The target is an rRNA methyltransferase from Bacillales.

Target sequence: MWIKGNGRLISITDESRVKFRTNISKSILDQLNKLAIENNTHVNYLIESGLVAVLSEGFISYNKELRPKDRVQYKTTYDKDLLENVKQFAKQHGLFINDVIEYSVKHINLENIKNSAYRNRVE

Starting nanobody, numbered sequentially along the chain: QLQLVESGGGLVQAGGSMRLSCAASRNIGNIRIGWHRQAPGKQRELVAKIGFIVAKYADSVKGRFTISRDNTKNTVYLQMNSLKVEDTAVYYCAAFDYLSGREYWGQGTQVTVSS

Backbone model:
């Protein structure tokens, strides 16, 4: 829902998106790019879907010995509030943020995911 | 669809305490929830919000108000201590669904702080 503020339409629950760079497995990024095309969406929305699922469950079973060896730089935007909660979650579990991001990929839920049409309407 | 119902508002003397509740009609595990307020003649303002873990507060209420969530009861609370007359407002519960990008609003509850 959009609410007028001083004669302008604004979303009162909309958070600023922030740019964030980290290193993510190239193999995982390739998988995400394919999935994004197949579902008419964007990689960052897919990642956010997985992150929400992991944080909602409050559980992560991560094996540090299986960290990918093909990590490359990846920069995109995230909901600012979500990213802050991911940082805290990673800290609580003794993990890097990219560990949590990579783990979350298998938890992506494609139902009700933001798509390219959504991005054009709000951005 | 998500419905939000506020409760706990009413009349309280300055210096007193009050707890607001926001009951959600379904699981809130994937939702950021917050409290906004609107005093007569003023614009609606964020009071507090809580994501999965991190809570944030407006400067005017820091140290006096505490937001919390109980996902097993699908409920978010706003504990308001050391209330001031200027805290008088209609308090609205609002939710943002990270997955869909949709937002939802309750109908509001009146809080009146008398001196």
């Amino acid at each position: 829902m959009w609410i007028k503020g001083n004669g302008r339409l604004i979303s009162i629950t909309d958070e600023s998106r922030v740019k964030f760079r980290t290193n993510i497995s190239k193999s995982i990024l390739d998988q995400l790019n394919k999935l994004a095309i197949e579902n008419n969406t964007h990689v960052n929305y897919l990642i956010e879907s997985g992150l929400v699922a992991v944080l909602s469950e409050g559980f992560i079973s991560y094996n540090k010995e299986l960290r990918p060896k093909d990590r490359v730089q990846y920069k995109t935007t995230y909901d600012k509030d979500l990213l802050e909660n991911v940082k805290q979650f990673a800290k609580q579990h003794g993990l890097f943020i990219n560990d949590v991001i990579e783990y979350s990929v298998k938890h992506i839920n494609l139902e009700n995911i933001k798509n390219s049409a959504y991005r054009n309407r709000v951005e | 669809q998500l419905q939000l119902v506020e409760s706990g508002g009413g009349l309280v003397q300055a210096g007193g305490s009050m707890r607001l509740s926001c009951a959600a009609s379904r699981n809130i595990g994937n939702i950021r929830i917050g409290w906004h307020r609107q005093a007569p003649g003023k614009q609606r303002e964020l009071v507090a919000k809580i994501g999965f873990i991190v809570a944030k507060y407006a400067d005017s209420v820091k140290g006096r108000f505490t937001i919390s969530r109980d996902n097993t009861k699908n409920t978010v609370y706003l504990q308001m201590n050391s209330l001031k007359v200027e805290d008088t407002a209609v308090y609205y519960c609002a939710a943002f669904d990270y997955l869909s990008g949709r937002e939802y609003w309750g109908q509001g509850t009146q809080v009146t702080v008398s001196s």

All structures and binding outcomes described here are computed predictions, not measurements.

The first variant is p.Arg32Tyr/p.Phe96Gln/p.Leu99Thr. In the starting binder, which serves as the template, Arg32 in CDR1 forms a salt bridge with target Asp79 and a hydrogen bond to the backbone of target Thr13. In CDR3, Phe96 grazes those two residues, while Leu99 rests on target Ser49 and Val52. The variant scores below the template. The binder shifts, Tyr32 meets target Trp2, Asp81 and Leu82, and the other new side chains make only glancing contact. Losing a positive charge beside acidic residues may contribute.

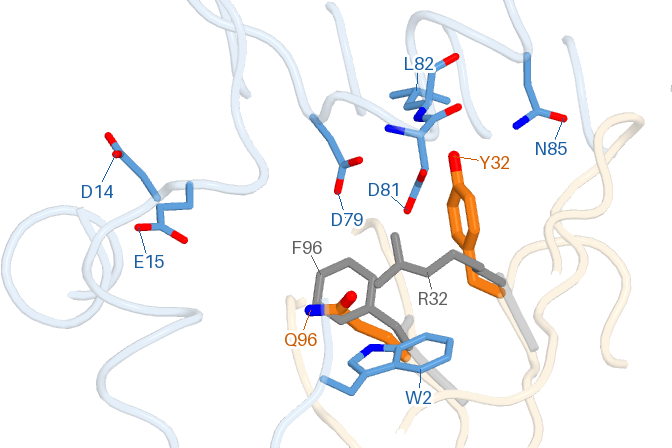
Binder p.Arg32Tyr/p.Phe96Gln, with old side chains gray, new ones orange, and target residues, including Trp2, Asp79 and Asp81, blue. Each close-up shows one of several predicted models, with close polar atoms joined by dashes; the text goes by what most predictions agree on, which may be fewer bonds.

Substitution p.Ile31Leu changes a CDR1 residue that has no stable contact with the target. It scores above the template and is carried forward. Leu31 makes no stable contact either, so the contacts at this position do not explain the gain.

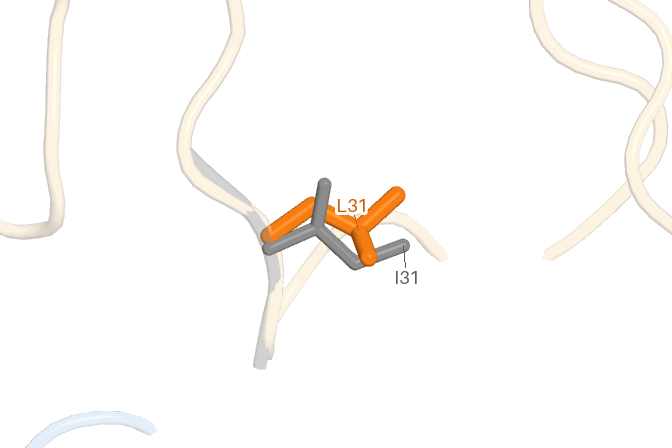
Binder p.Ile31Leu, with no target residue near enough to be drawn.

In p.Val54Gln/p.Phe96Asn, two hydrophobic side chains become amides. Val54 in CDR2 lies against target Asn85 and hydrogen-bonds to it through the backbone, while Phe96 currently touches target Asp14. This pair scores below the template. Gln54 keeps the backbone bond and adds a hydrogen bond to target Gln88, and Asn96 bonds to target Glu15. However, binder Arg32 loses contacts with target Thr13, Glu15 and Asp81, which may outweigh the new bonds.

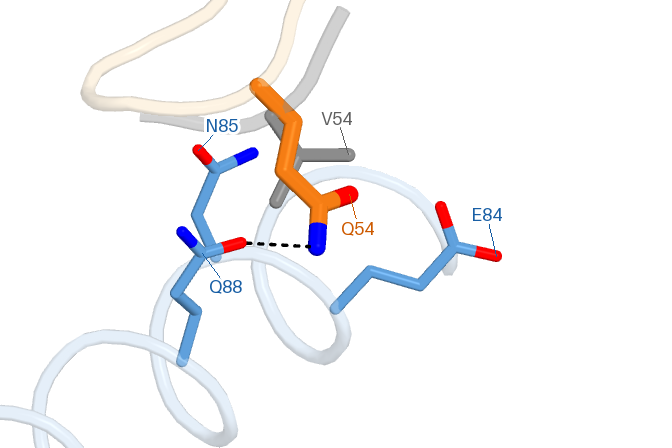
Binder p.Val54Gln beside target Glu84, Asn85 and Gln88.

Variant p.Gly29Arg/p.Asn30Thr alters CDR1 neighbours that both hydrogen-bond to target Ser56, Gly29 through its backbone. Asn30 also touches target Val52. Scoring above the template, the variant takes its place. Arg29 lies against target Ser56 and Thr30 against target Val52, but both hydrogen bonds are gone, as are those from binder Glu103 to the target backbone. The contacts offer no clear reason for the improvement.

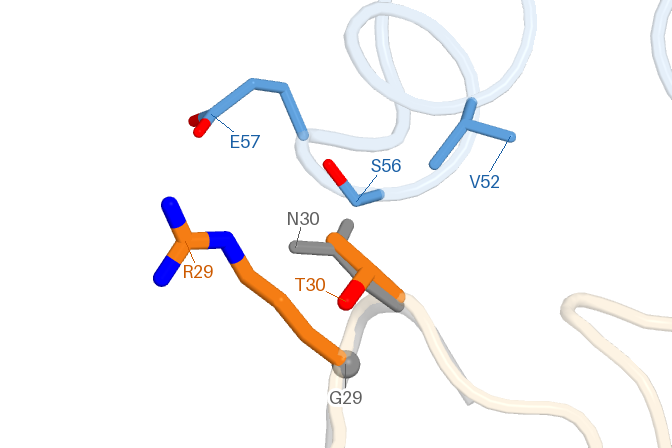
Binder p.Gly29Arg/p.Asn30Thr near target Val52, Ser56 and Glu57.

Next comes p.Ile53His in CDR2. Ile53 makes a backbone hydrogen bond with target Asn85 and nestles against target Gln88, Phe89 and Gln92. Histidine here scores below the template. It only brushes target Asn85, and binder Val54 loses its contact with target Gln88. This stretch of helix probably suits a branched aliphatic side chain better than a flat, polar ring.

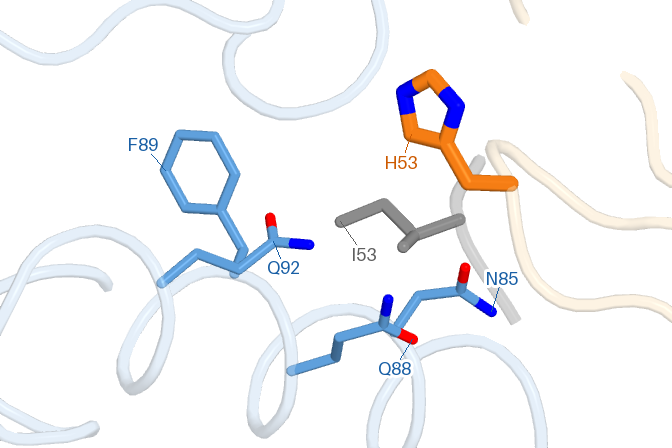
Binder p.Ile53His with target Asn85, Gln88, Phe89 and Gln92.

Variant p.Arg29His/p.Arg32Tyr/p.Glu103Met replaces three charged residues. Arg29 touches target Ser56, Arg32 pairs with target Asp79, and Glu103 in CDR3 hydrogen-bonds to target Ser11 and Thr13. The combination scores far below the template. In a shifted pose, His29 still touches target Ser56, Tyr32 settles on target Asp81 and Leu82, and Met103 finds no lasting partner. Losing the salt bridge and the glutamate's hydrogen bonds together is a plausible cause.

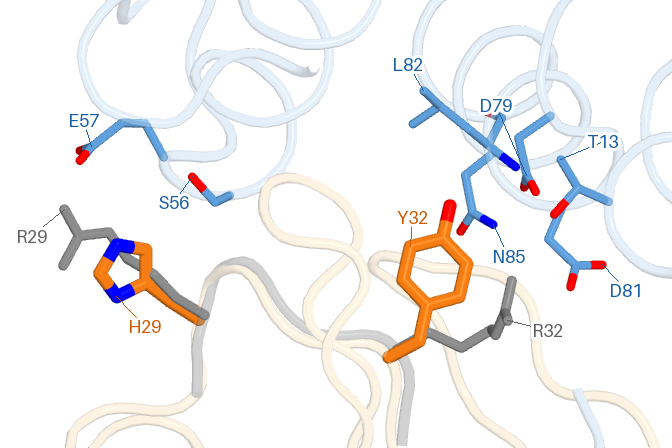
Binder p.Arg29His/p.Arg32Tyr among target Ser56, Asp79, Asp81 and Leu82.

Variant p.Tyr98Phe/p.Ser100Thr/p.Arg102Glu lies wholly within CDR3. Tyr98 sits against target Val52, Asp79 and Leu82 and hydrogen-bonds to target Asp81. Ser100 skims target Asn112, Lys114 and Tyr118, and Arg102 has no stable partner. The variant scores above the template, and all three substitutions are kept. Phe98 retains the ring's packing and gains a backbone hydrogen bond to target Lys114, Thr100 rests on target Asn112, and Glu102 stays unengaged. Binder Arg32 now forms a salt bridge with target Asp81, and binder Lys49 also packs against that aspartate. Removing the tyrosine hydroxyl may free it for these basic partners, though this variant alone cannot assign credit.

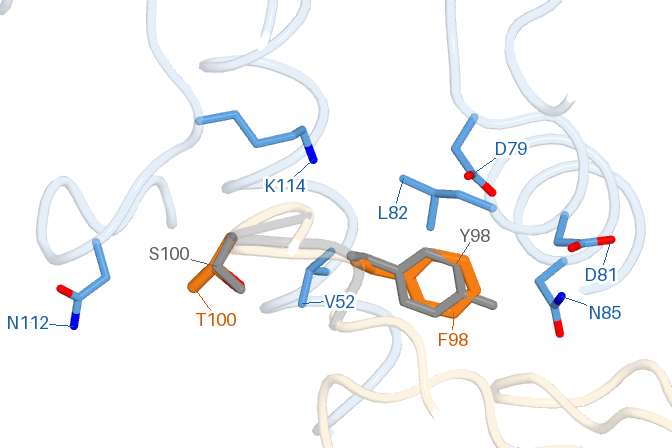
Binder p.Tyr98Phe/p.Ser100Thr with target Val52, Asp81, Leu82, Asn112 and Lys114.

Now consider p.Phe52Arg/p.Thr100Met. Binder Phe52 in CDR2 fits against target Val52, Leu55, Ser56, Leu82 and Asn85, and Thr100 touches target Asn112. This variant scores far below the template. It cannot be placed reliably on the target, so its contacts are unknown. A likely problem is putting a charge on a largely hydrophobic patch, although the methionine may contribute.

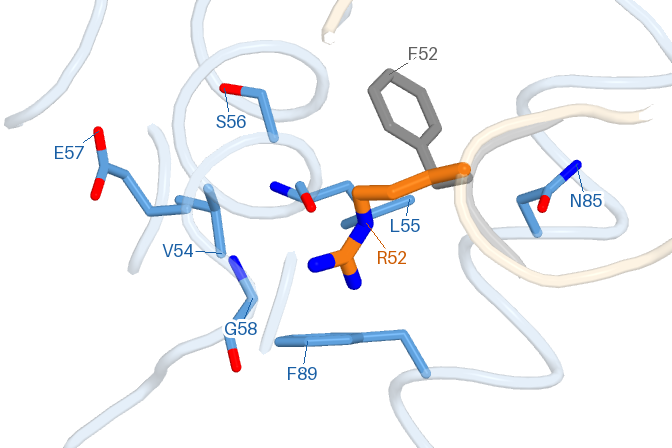
Binder p.Phe52Arg laid onto the template's pose, near target Leu55, Ser56, Asn85 and Phe89.

In p.Val54Phe/p.Phe96Arg/p.Gly101Leu, the outgoing Val54 contacts target Asn85 and Gln88, Phe96 contacts target Thr13, and Gly101 in CDR3 grazes target Lys114, Tyr118 and Arg121. Together the substitutions score far below the template. The pose changes: Leu101 reaches target Tyr118, but Phe54 keeps only its backbone bond and Arg96 has no settled contact. Binder Phe98 also loses its contacts with target Asp79 and Lys114. The added bulk may displace the loops.

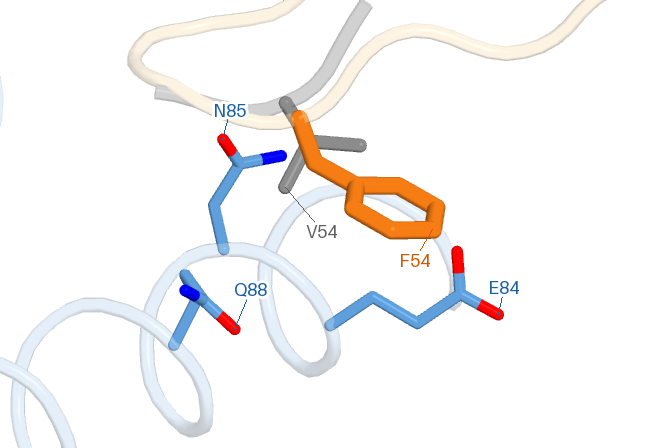
Binder p.Val54Phe next to target Glu84, Asn85 and Gln88.

Substitution p.Thr30Trp puts a large aromatic in CDR1, where threonine touches target Val52. The tryptophan variant scores below the template. Trp30 touches that same valine, while binder Phe98 loses its contact with it. The two rings may be competing for one small hydrophobic surface.

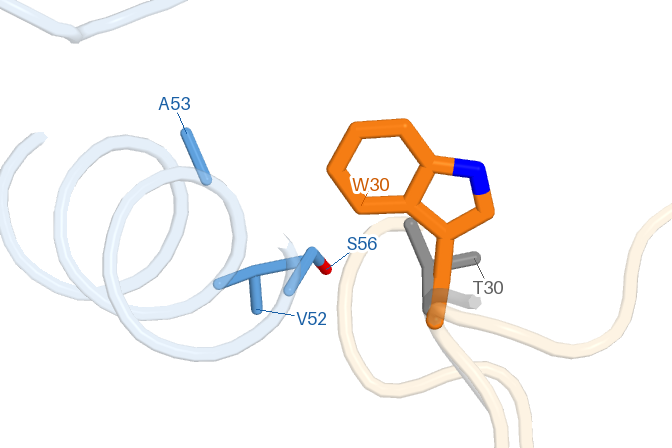
Binder p.Thr30Trp beside target Val52, Ala53 and Ser56.

With p.Thr100Gly, CDR3 gives up the side chain that rests on target Asn112. The result scores below the template. Gly100 makes only faint contact with target Lys114, the binder moves, and its Phe98 loses both packing against target Asp79 and the bond to target Lys114. Threonine, branched and less flexible than glycine, probably helps hold the loop in position.

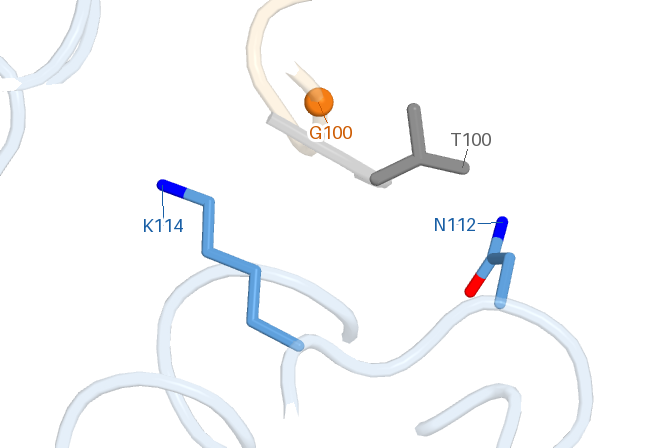
Binder p.Thr100Gly with target Asn112 and Lys114.

Variant p.Leu99Gln/p.Gly101Glu makes CDR3 more polar. Leu99 lies on target Ser49, and Gly101 just reaches target Lys114, Tyr118 and Arg121. The pair scores below the template. In the altered pose, Glu101 forms salt bridges with target Arg17 and Lys114 but approaches the like charge of target Asp79. Gln99 hardly engages, and binder Phe98 and Thr100 lose their contacts with target Lys114 and Asn112, respectively. The new salt bridges apparently fail to repay the repulsion and lost contacts.

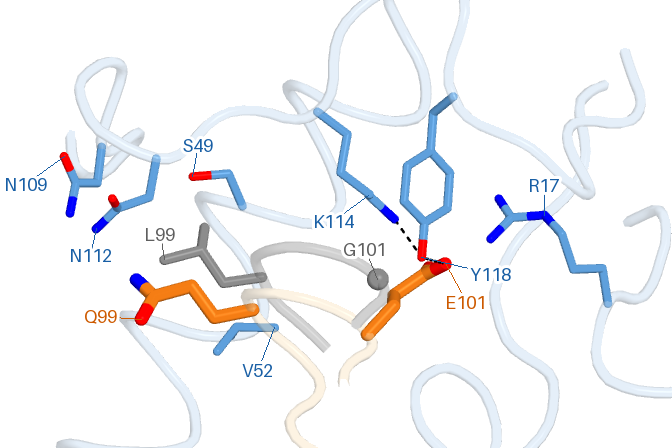
Binder p.Leu99Gln/p.Gly101Glu among target Arg17, Ser49, Asn112, Lys114 and Tyr118.

Substitution p.Phe98Tyr restores the hydroxyl on the CDR3 ring that lies against target Val52, Asp79, Asp81 and Leu82. This reversal scores below the template. Tyr98 touches the same residues but lacks the backbone bond to target Lys114. As a single change, it isolates a preference for phenylalanine in this template, perhaps because accommodating the hydroxyl nudges the backbone.

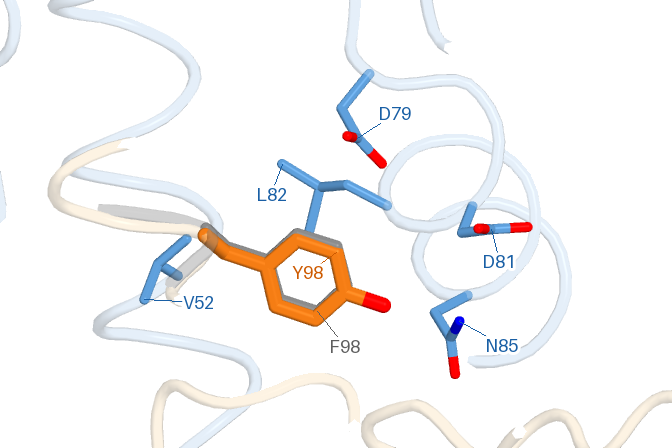
Binder p.Phe98Tyr against target Val52, Asp79, Asp81 and Leu82.

Variant p.Arg32Tyr/p.Lys49Thr/p.Phe52Thr spans CDR1 and CDR2. Arg32 and Lys49 both form salt bridges with target Asp81, and Phe52 covers the patch around target Leu55 and Leu82. The variant scores far below the template, and no dependable pose emerges. Removing both charge pairing and aromatic packing probably leaves too little to position the binder.

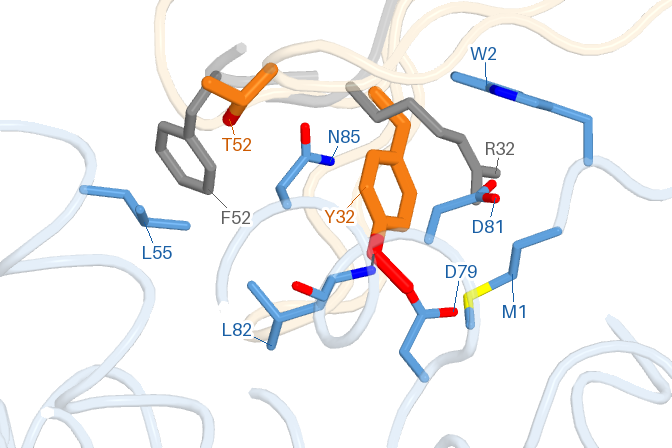
Binder p.Arg32Tyr/p.Phe52Thr with target Leu55, Asp79, Asp81 and Leu82.

In p.Arg32Pro/p.Glu103Arg, proline replaces the arginine paired with target Asp81, and the charge reverses on a residue touching target Ile12. These substitutions score far below the template. The binder repositions, with Pro32 making no lasting contact and Arg103 lying on target Trp2. The missing Arg32 salt bridge is again a plausible cause, but proline's backbone constraint and the charge reversal could also matter.

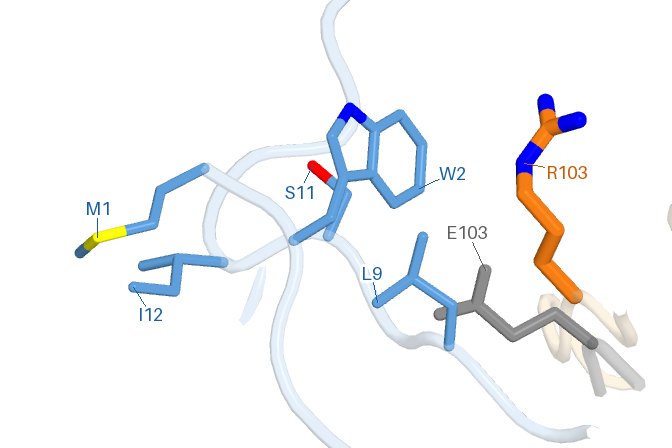
Binder p.Glu103Arg near target Met1, Trp2, Ser11 and Ile12.

Variant p.Lys49Tyr/p.Phe52Asp/p.Ile53Asn is confined to CDR2. Lys49 pairs with target Asp81, while Phe52 and Ile53 cover helical surface that includes target Leu55, Leu82 and Phe89. The variant scores far below the template. Its placement is too uncertain to assign contacts. Aspartate and asparagine are costly to strip of water, so they are probably poor partners for these nonpolar residues.

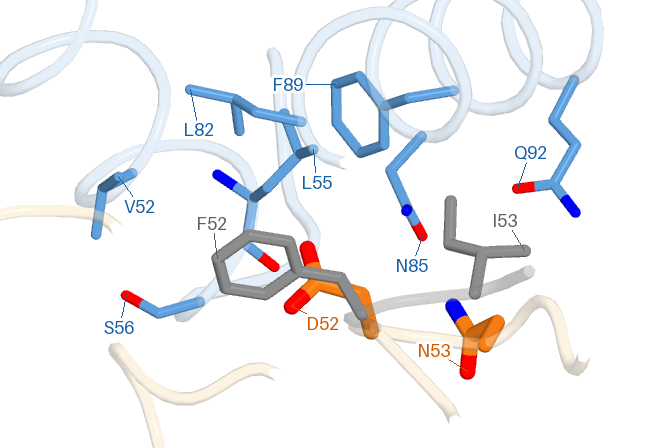
Binder p.Phe52Asp/p.Ile53Asn laid onto the template's pose, near target Leu55, Leu82, Asn85 and Phe89.

Substitution p.Lys56Thr replaces a CDR2 lysine that forms a salt bridge with target Glu84. It scores about level with the template and is not adopted. Thr56 has no stable target contact, which suggests that the bridge adds little, as is common for charge pairs exposed to water.

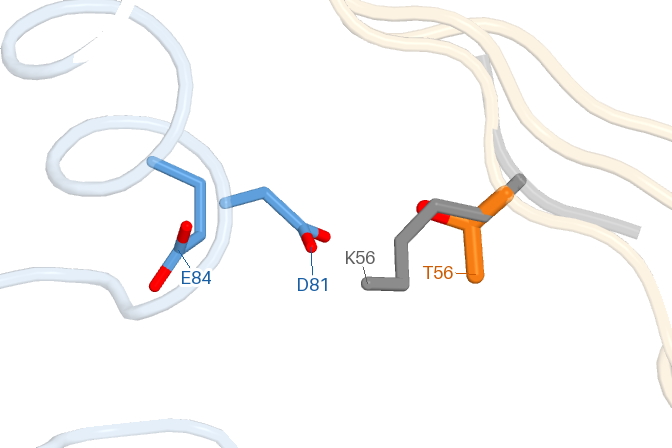
Binder p.Lys56Thr beside target Asp81 and Glu84.

The best design carries p.Gly29Arg/p.Asn30Thr/p.Ile31Leu/p.Tyr98Phe/p.Ser100Thr/p.Arg102Glu. It scores far above the starting nanobody, and its interface is predicted with confidence.

Final sequence: QLQLVESGGGLVQAGGSMRLSCAASRNIRTLRIGWHRQAPGKQRELVAKIGFIVAKYADSVKGRFTISRDNTKNTVYLQMNSLKVEDTAVYYCAAFDFLTGEEYWGQGTQVTVSS

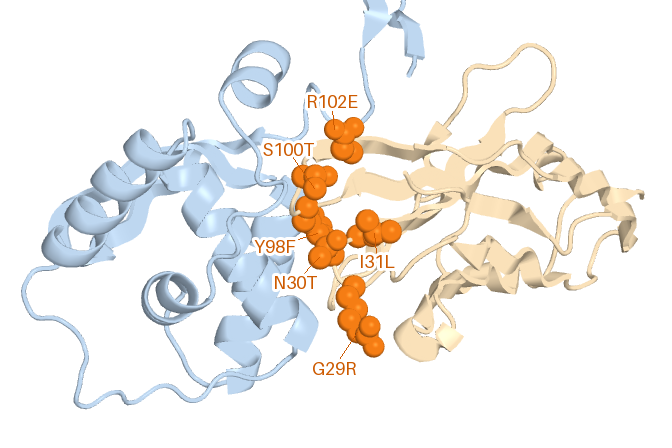
The final complex, with the target pale blue, the binder pale orange, and side chains that differ from the start as orange spheres.

For this target, the predictions favor a binder with a hydrophobic centre. Binder Phe52 and Phe98 share the surface around target Val52 and Leu82, while the aliphatic Ile53 and Val54 of the binder follow the helix bearing target Asn85 and bond to that residue through their backbones. Single substitutions support isoleucine over histidine at binder position 53, phenylalanine over tyrosine at 98, threonine over glycine at 100, threonine over tryptophan at 30, and leucine over isoleucine at 31.

Beside this centre, the predictions favor positive side chains at binder positions 32 and 49, facing target Asp81. The evidence for these, as for binder Phe52, comes only from combined substitutions. Binder Lys56 appears dispensable. The changes to avoid, as modelled, are polar or charged replacements in the hydrophobic centre, removal of the basic pair, and added bulk or flexibility that disturbs CDR3, even when new contacts form.